# An antibody Fv against N(4)-acetylcytidine amidohydrolase

This site on Gallibacterium N(4)-acetylcytidine amidohydrolase poses a mixed chemical problem. Its loops and helices set aromatic and aliphatic side chains among glutamines and acids, so a binder has to cover greasy surface while replacing the hydrogen bonds that polar groups lose as water leaves.

Target sequence: MKEITFYQCFRENILNGSKTITIRDDSEKDFKIGSIIDVFTFEQHQWFAKIKILAVTPIQFSQLTEMHAQQENMTLTELKQVIRQIYPNVEQLFVIHYQLVSTDGVNER

Starting Fv: VH: QVQLVQSGAEVKKPGSSVKVSCKASGYTFTKSGISWVRQAPGQGLEWIGGINPRNDETNYNAKFQGRVTITVDKSTTTAYMELSSLRSEDTAVYFCARSPALRPFGPLFVWGQGTTVTVSS VL: DIQMTQSPSSLSASVGDRVTITCKASQSIDDSLAWYQQKPGKAPKFLIYAFFNDNSGVPDRFSGSGSGTDFTLTISSLQPEDFATYFCQQGYSSPATFGQGTKLEIK

Here is the predicted structure of the unmutated complex.
Amino acid sequence: MKEITFYQCFRENILNGSKTITIRDDSEKDFKIGSIIDVFTFEQHQWFAKIKILAVTPIQFSQLTEMHAQQENMTLTELKQVIRQIYPNVEQLFVIHYQLVSTDGVNER
Amino acid sequence: QVQLVQSGAEVKKPGSSVKVSCKASGYTFTKSGISWVRQAPGQGLEWIGGINPRNDETNYNAKFQGRVTITVDKSTTTAYMELSSLRSEDTAVYFCARSPALRPFGPLFVWGQGTTVTVSS
Amino acid sequence: DIQMTQSPSSLSASVGDRVTITCKASQSIDDSLAWYQQKPGKAPKFLIYAFFNDNSGVPDRFSGSGSGTDFTLTISSLQPEDFATYFCQQGYSSPATFGQGTKLEIK
């Protein structure tokens, strides 16, 4: 996989470093560790960053913790609500740890 | 840019079928559900059904079950809605719309321009 | 099916007014409610959904509130371009269902 999307509302927190993980279902589990990938908004498909994939770790929804919520920059209650709205009835999830590498639209030509 | 572009207006006789296309571009087609919604003249919005383009799983409003078929062609990034046994009550504008996740009944944040289907004798 | 009831069905207001439109679900839908604006002859335009607190061309005067069964769209200071029909929609469970619409007219 060479790209990833985030909803527009998460862009600022990714860019300022307050959101350092993303939690996805199995359709997005196959990122190569160490790869650098392009980041786009989901709504407009607008490039805004490059990230490096640090780890992809399986997790059950029931095993989500305050640490995951902190890394998502939300409360655990908010995190669980967001996940259920995106992935209803999904128990098997994947925590993708990433590091911001470069930013902004200046790099789109 | 993200776009949904629909096929042109159709005039149909009662008892026939119509197939409307919805060409998607500007995003990864298999990462987002497609819904179909119609609006009869002067009326509100009615969800017809939708499809998960990753696995072709469909969800239909029971009102249309048995008369509607929703499909995708991944190679052309195009969704289709076919409605059979047409009657005058099916005269409406038909919209396709993109959801933020694979489930096709969530919020619909990108809409096609609409396709007018007129059923008359 | 989850039934969505909007009120009022129509209202008249002046530019600069604060307007509130409500939407009630027949059962809890948590936060899974979207709002749309539609002008005559056009496709609906997405305005608001729960965690989609985005800024993609939707003016700050539009805000949504509520959870469970009772939801509100507020327009804090009406502009001429806001006269349209507004729909709510639940995306909690299949089939997706819409409110009957609220027509907002100039007074």

All structures and outcomes here are computed predictions, and none is a laboratory measurement. Numbering is sequential along each chain. Binder residues are marked VH or VL, and the others belong to the target. Each mutant is built on the current lead, initially the starting Fv, and its substitutions are kept only if it ranks higher.

## 1. VH P100G and VH F109Y

Both positions lie in CDR-H3, with no assignable contacts because the starting Fv has no reliable placement on the target. In the prediction, the pair seems unfavorable to binding. The mutant cannot be placed either, so contacts offer no explanation.

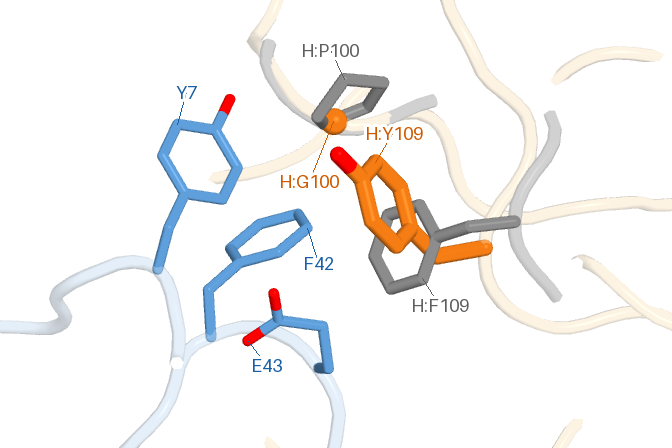
VH F109Y and VH P100G with target Y7, F42 and E43, showing old side chains in gray, new ones in orange and target residues in blue. Throughout, dashed lines are the polar contacts of just the one model drawn; the discussion ignores those that don't recur across predictions.

## 2. VH A101P and VL F51Q

These change CDR-H3 and CDR-L2, again with no earlier contacts to consult. Carrying both, the Fv is predicted to bind better, and it becomes the current lead. A defined pose emerges, with VH P101 against target F42 and VL Q51 making no consistent contact. Proline may stiffen the loop while covering the aromatic ring, although neither substitution is tested alone.

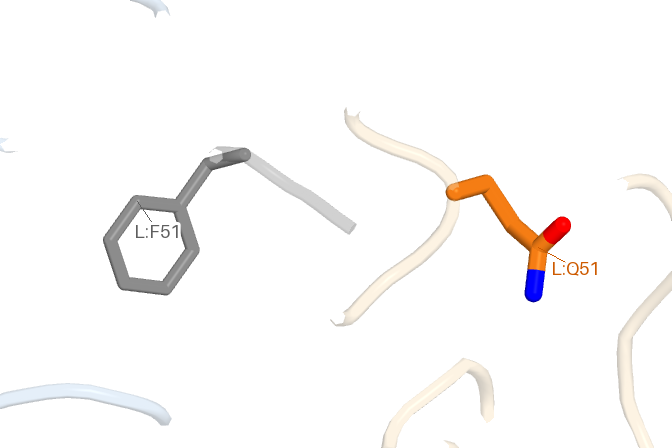
VL F51Q, with no target residue close enough to draw.

## 3. VH K31L and VH F109I

VH K31, in CDR-H1, grazes target M1, S27, E28 and F42, while VH F109 rests against Y7, F42 and E43. On this prediction, the substitutions would make binding much weaker. The pose becomes uncertain. Branched isoleucine may be a poor stand-in for a flat ring, and leucine gives up a positive charge near acidic E28.

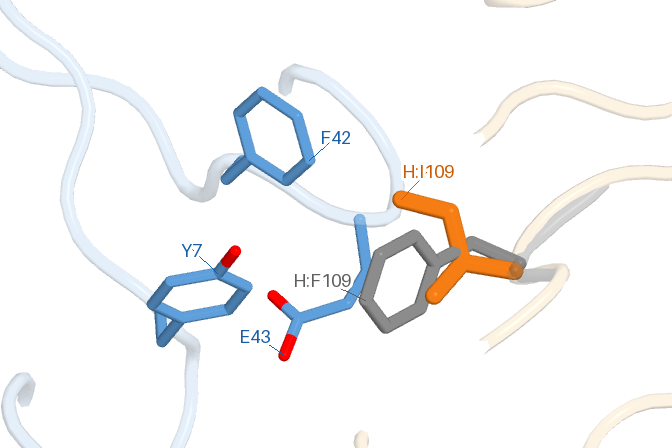
VH F109I with target Y7, F42 and E43.

## 4. VH L102K and VL D54G

VH L102, in CDR-H3, lies against target Y87 and P88, and VL D54, in CDR-L2, brushes Q8 and C9. This pair seems to hurt predicted binding. No dependable placement remains. Lysine may bring a charge onto a nonpolar patch, or glycine may loosen CDR-L2.

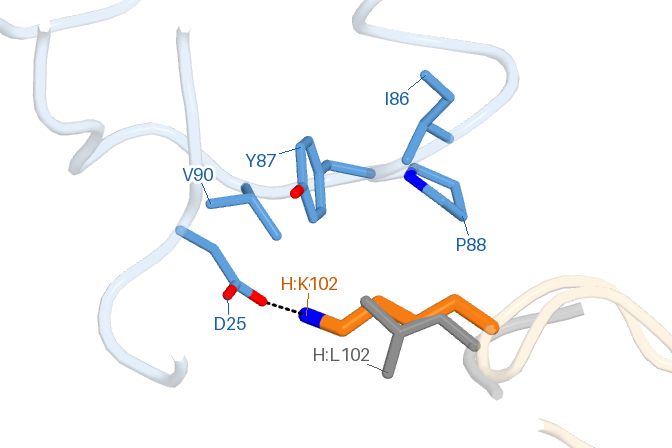
VH L102K with target D25, I86, Y87, P88 and V90.

## 5. VH K31V and VL S32D

Both original residues make only glancing contact, VH K31 around target S27 and E28, and VL S32, in CDR-L1, with Q85. As modelled, this mutant may well bind far less tightly than the current lead. Its contacts are unresolved. Both substitutions make the Fv more negative, which might suit a site containing D25, E28 and E43 poorly.

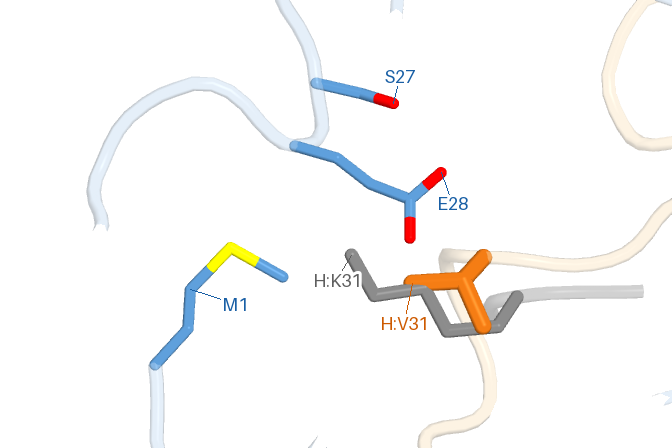
VH K31V with target M1, S27 and E28.

## 6. VL F52L and VL S56G

In CDR-L2, VL F52 covers target C9, while VL S56 leans on Q8 and hydrogen-bonds to Q46. The mutant probably binds much less strongly, according to the calculation. It has no settled pose. Leucine offers less flat surface and glycine has no hydroxyl, so either loss could be responsible.

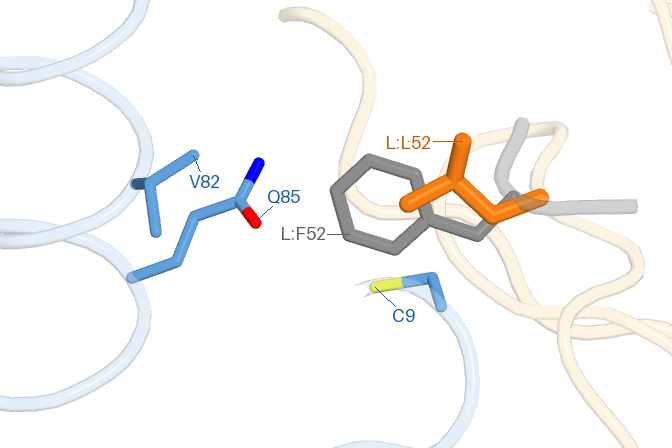
VL F52L with target C9, V82 and Q85.

## 7. VL D31Y and VL F52W

VL D31, in CDR-L1, hydrogen-bonds to target Q85, and VL F52 sits on C9. Placed in the current lead, these substitutions seem unfavorable to modelled binding. The Fv's position is no longer clear. Tryptophan may be too bulky beside C9, and tyrosine may not reproduce the short aspartate's bond.

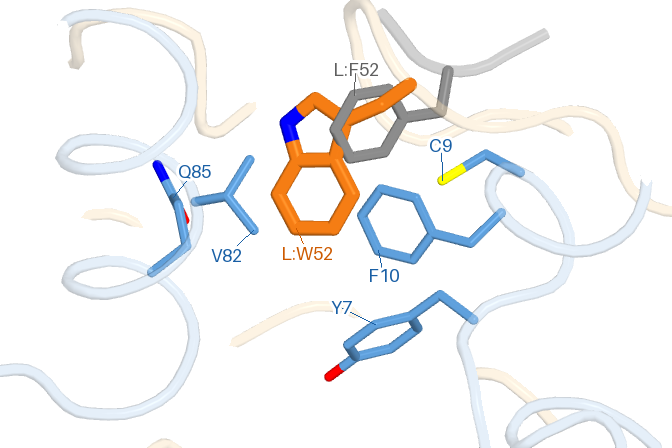
VL F52W with target Y7, C9, F10, V82 and Q85.

## 8. VH F109V and VL D54I

VH F109 contacts target Y7, F42 and E43, whereas VL D54 only skims Q8 and C9. Carrying this pair, the Fv is expected to bind far worse than the current lead. No trustworthy contacts emerge. Valine is probably too small to fill the ring's space, though the lost aspartate may also count.

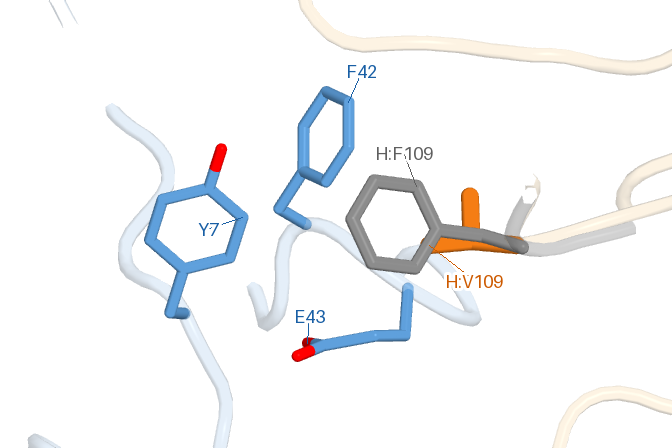
VH F109V with target Y7, F42 and E43.

## 9. VH R98A and VL N55S

VH R98, at the base of CDR-H3, hydrogen-bonds to the target backbone at F42 and E43. VL N55, in CDR-L2, has no persistent partner. On this prediction, the pair would weaken binding greatly. The pose is undefined. Alanine's side chain cannot donate hydrogen bonds, which is a likely cost, but its effect is not isolated.

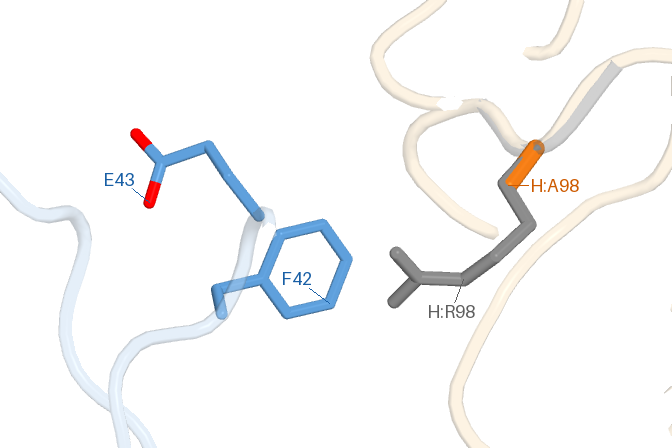
VH R98A with target F42 and E43.

## 10. VH G26A and VL N55G

VH G26, in CDR-H1, just reaches target H45, and VL N55 has no stable contact. These changes seem to hurt computed binding badly. The placement becomes unreliable, which such sparse contacts do not explain. Removing one glycine and adding another might alter the loops' preferred shapes.

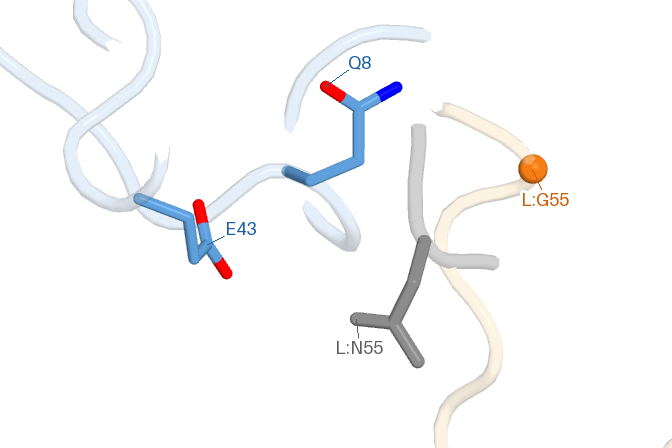
VL N55G with target Q8 and E43.

## 11. VH R54Q and VL F52V

VH R54, in CDR-H2, rests on target S27, and VL F52 on C9. In the model, this mutant may well bind far less tightly than the current lead. It finds no convincing pose. Both side chains shorten and may fall short of their partners, and glutamine also drops a positive charge near an acidic loop.

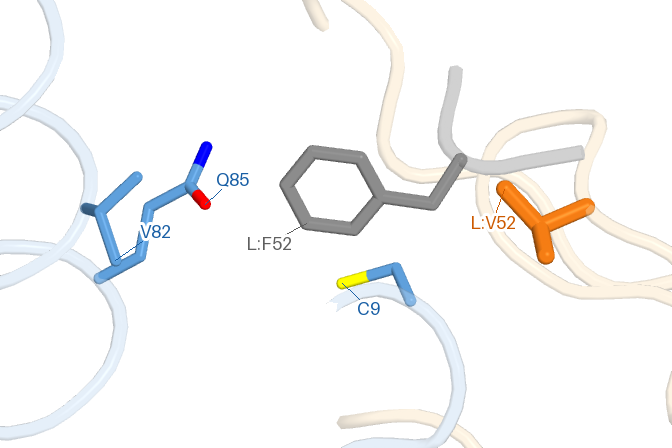
VL F52V with target C9, V82 and Q85.

## 12. VH R98W and VL D31K

Both original residues make hydrogen bonds, VH R98 to the target backbone at F42 and E43, and VL D31 to Q85. The prediction is that this mutant probably binds much less strongly. Its contacts cannot be assigned. A rigid indole is unlikely to mimic arginine's array of donors, and lysine turns an acceptor into a donor beside Q85.

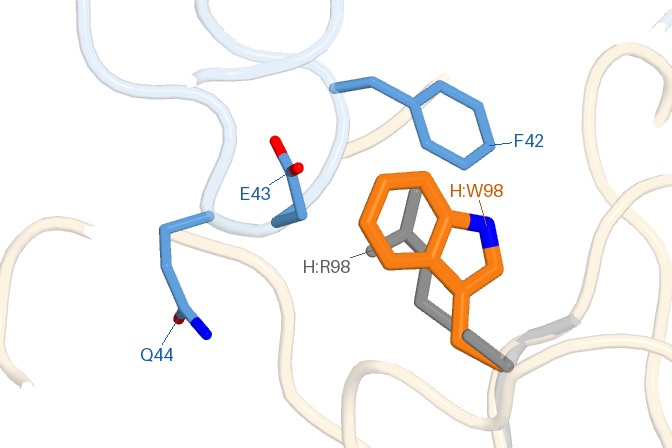
VH R98W with target F42, E43 and Q44.

## 13. VH R54Y and VH F109Y

VH R54 meets target S27, and VH F109 meets Y7, F42 and E43. In the current lead, the two tyrosines seem strongly unfavorable to predicted binding. The pose is again uncertain. As in mutant 1, there may be no room for a hydroxyl at VH 109, but both times another substitution clouds the reading.

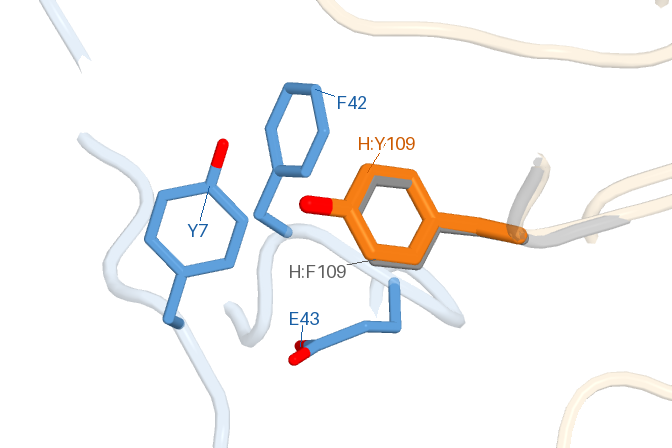
VH F109Y with target Y7, F42 and E43.

## 14. VH S99G

VH S99, in CDR-H3, makes only marginal contact with target F42. Carrying glycine here, the Fv is predicted to bind better, and it becomes the current lead. VH G99 touches F42 just as lightly, so contacts do not explain the gain. Glycine may let the backbone relax next to VH R98.

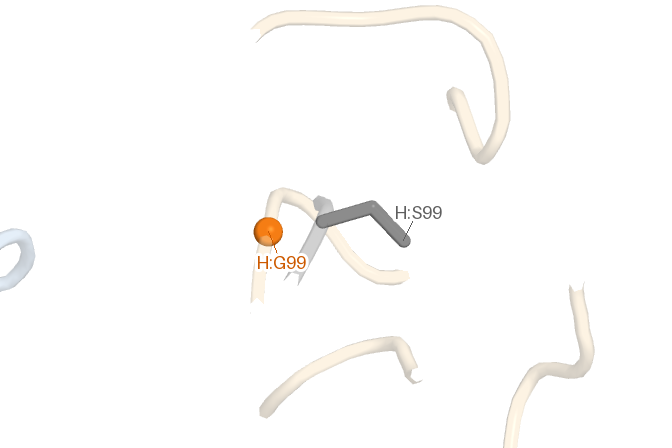
VH S99G, with no target residue close enough to draw.

## 15. VL Q51F and VL N53G

Neither original CDR-L2 residue holds a steady contact, and the first substitution restores the starting phenylalanine. On this prediction, the pair would make binding much stronger, and the mutant becomes the current lead.

VL F51 lies against Q81, V82 and Q85 on a target helix. Elsewhere, VH R98 gains packing against F42, VH R103 a hydrogen bond to Q85, and framework VL Y49 packing against Q85. The ring plausibly seats the Fv on the helix, perhaps helped by glycine's flexibility, but the credit cannot be divided. This also suggests that mutant 2 owes its gain to the proline.

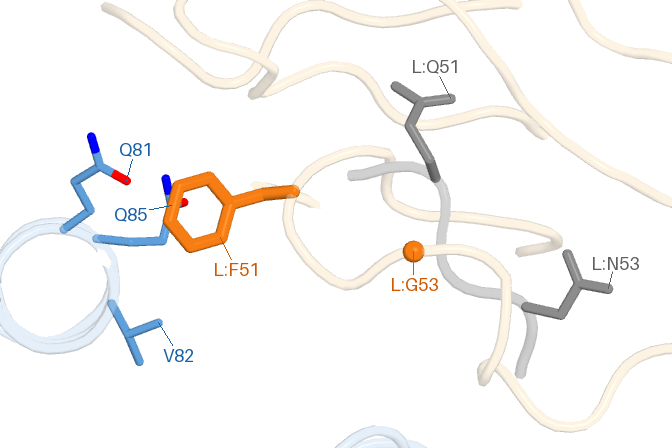
VL Q51F and VL N53G with target Q81, V82 and Q85.

## 16. VH R103Y

VH R103, in CDR-H3, lies along target Q85 and hydrogen-bonds to both its backbone and its side chain. The substitution seems to hurt predicted binding severely. VH Y103 rests against Q85 and I86 without those bonds. VL F52 gains contact with I86, but VH R98 loses its packing on F42, as does VL Y49 on Q85. The added nonpolar contact apparently cannot repay the arginine's hydrogen bonds.

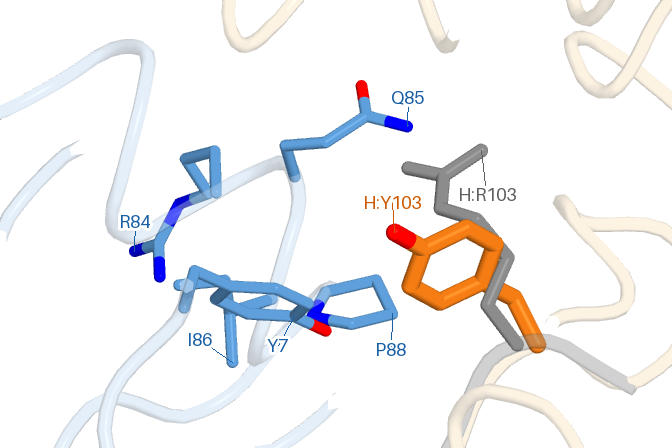
VH R103Y with target Y7, R84, Q85, I86 and P88.

## The best-ranked design

Mutant 15 ranks highest, far above the start, and its interface is predicted with confidence. It differs from the starting Fv by VH S99G, VH A101P and VL N53G.

Final Fv: VH: QVQLVQSGAEVKKPGSSVKVSCKASGYTFTKSGISWVRQAPGQGLEWIGGINPRNDETNYNAKFQGRVTITVDKSTTTAYMELSSLRSEDTAVYFCARGPPLRPFGPLFVWGQGTTVTVSS VL: DIQMTQSPSSLSASVGDRVTITCKASQSIDDSLAWYQQKPGKAPKFLIYAFFGDNSGVPDRFSGSGSGTDFTLTISSLQPEDFATYFCQQGYSSPATFGQGTKLEIK

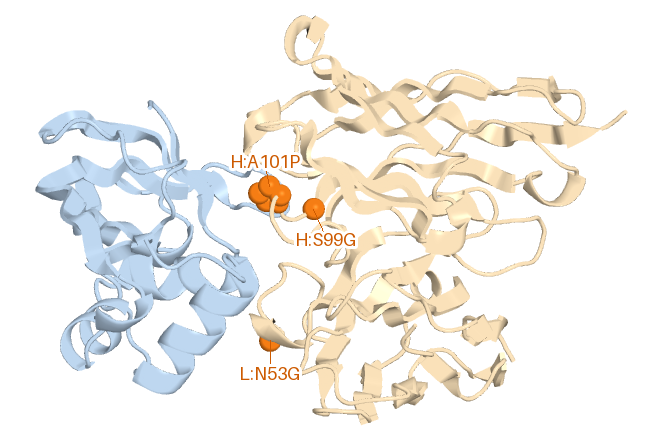
The whole final complex, with the target in pale blue, the binder in pale orange and side chains that differ from the start as orange spheres.

## What this target wants from a binder

The predictions favor aromatic packing beside hydrogen bonds in two main regions. At the target loop from F42 to Q44, VH R98 bonds to the backbone, while VH F109 packs against Y7, F42 and E43 and bonds to Q44 through its own backbone. At the target helix, VL F51 covers Q81, V82 and Q85, and VH R103, VL S32 and VL Y49 all hydrogen-bond to Q85. The case for arginine at VH 103 is especially clear because its replacement is tested alone.

Around these, the models favor phenylalanine at VL 52 against Y7 and C9, and nonpolar leucine at VH 102 against Y87. At the rim, VH K31 and VH R54 engage S27, VH T28 bonds to E3, VH Y27 meets H45, VH V2 meets Q44 and VL N55 meets C9. Loop shape probably matters too, with glycine favored at VH 99 and, less certainly, proline at VH 101 and glycine at VL 53.

The predictions argue against resizing the rings at VH 109 and VL 52, replacing the arginines at VH 98 and VH 103, putting a charge at VH 102, or removing the positive charges near target S27. Most of these cautions come from paired substitutions, so each remains an inference about the individual position.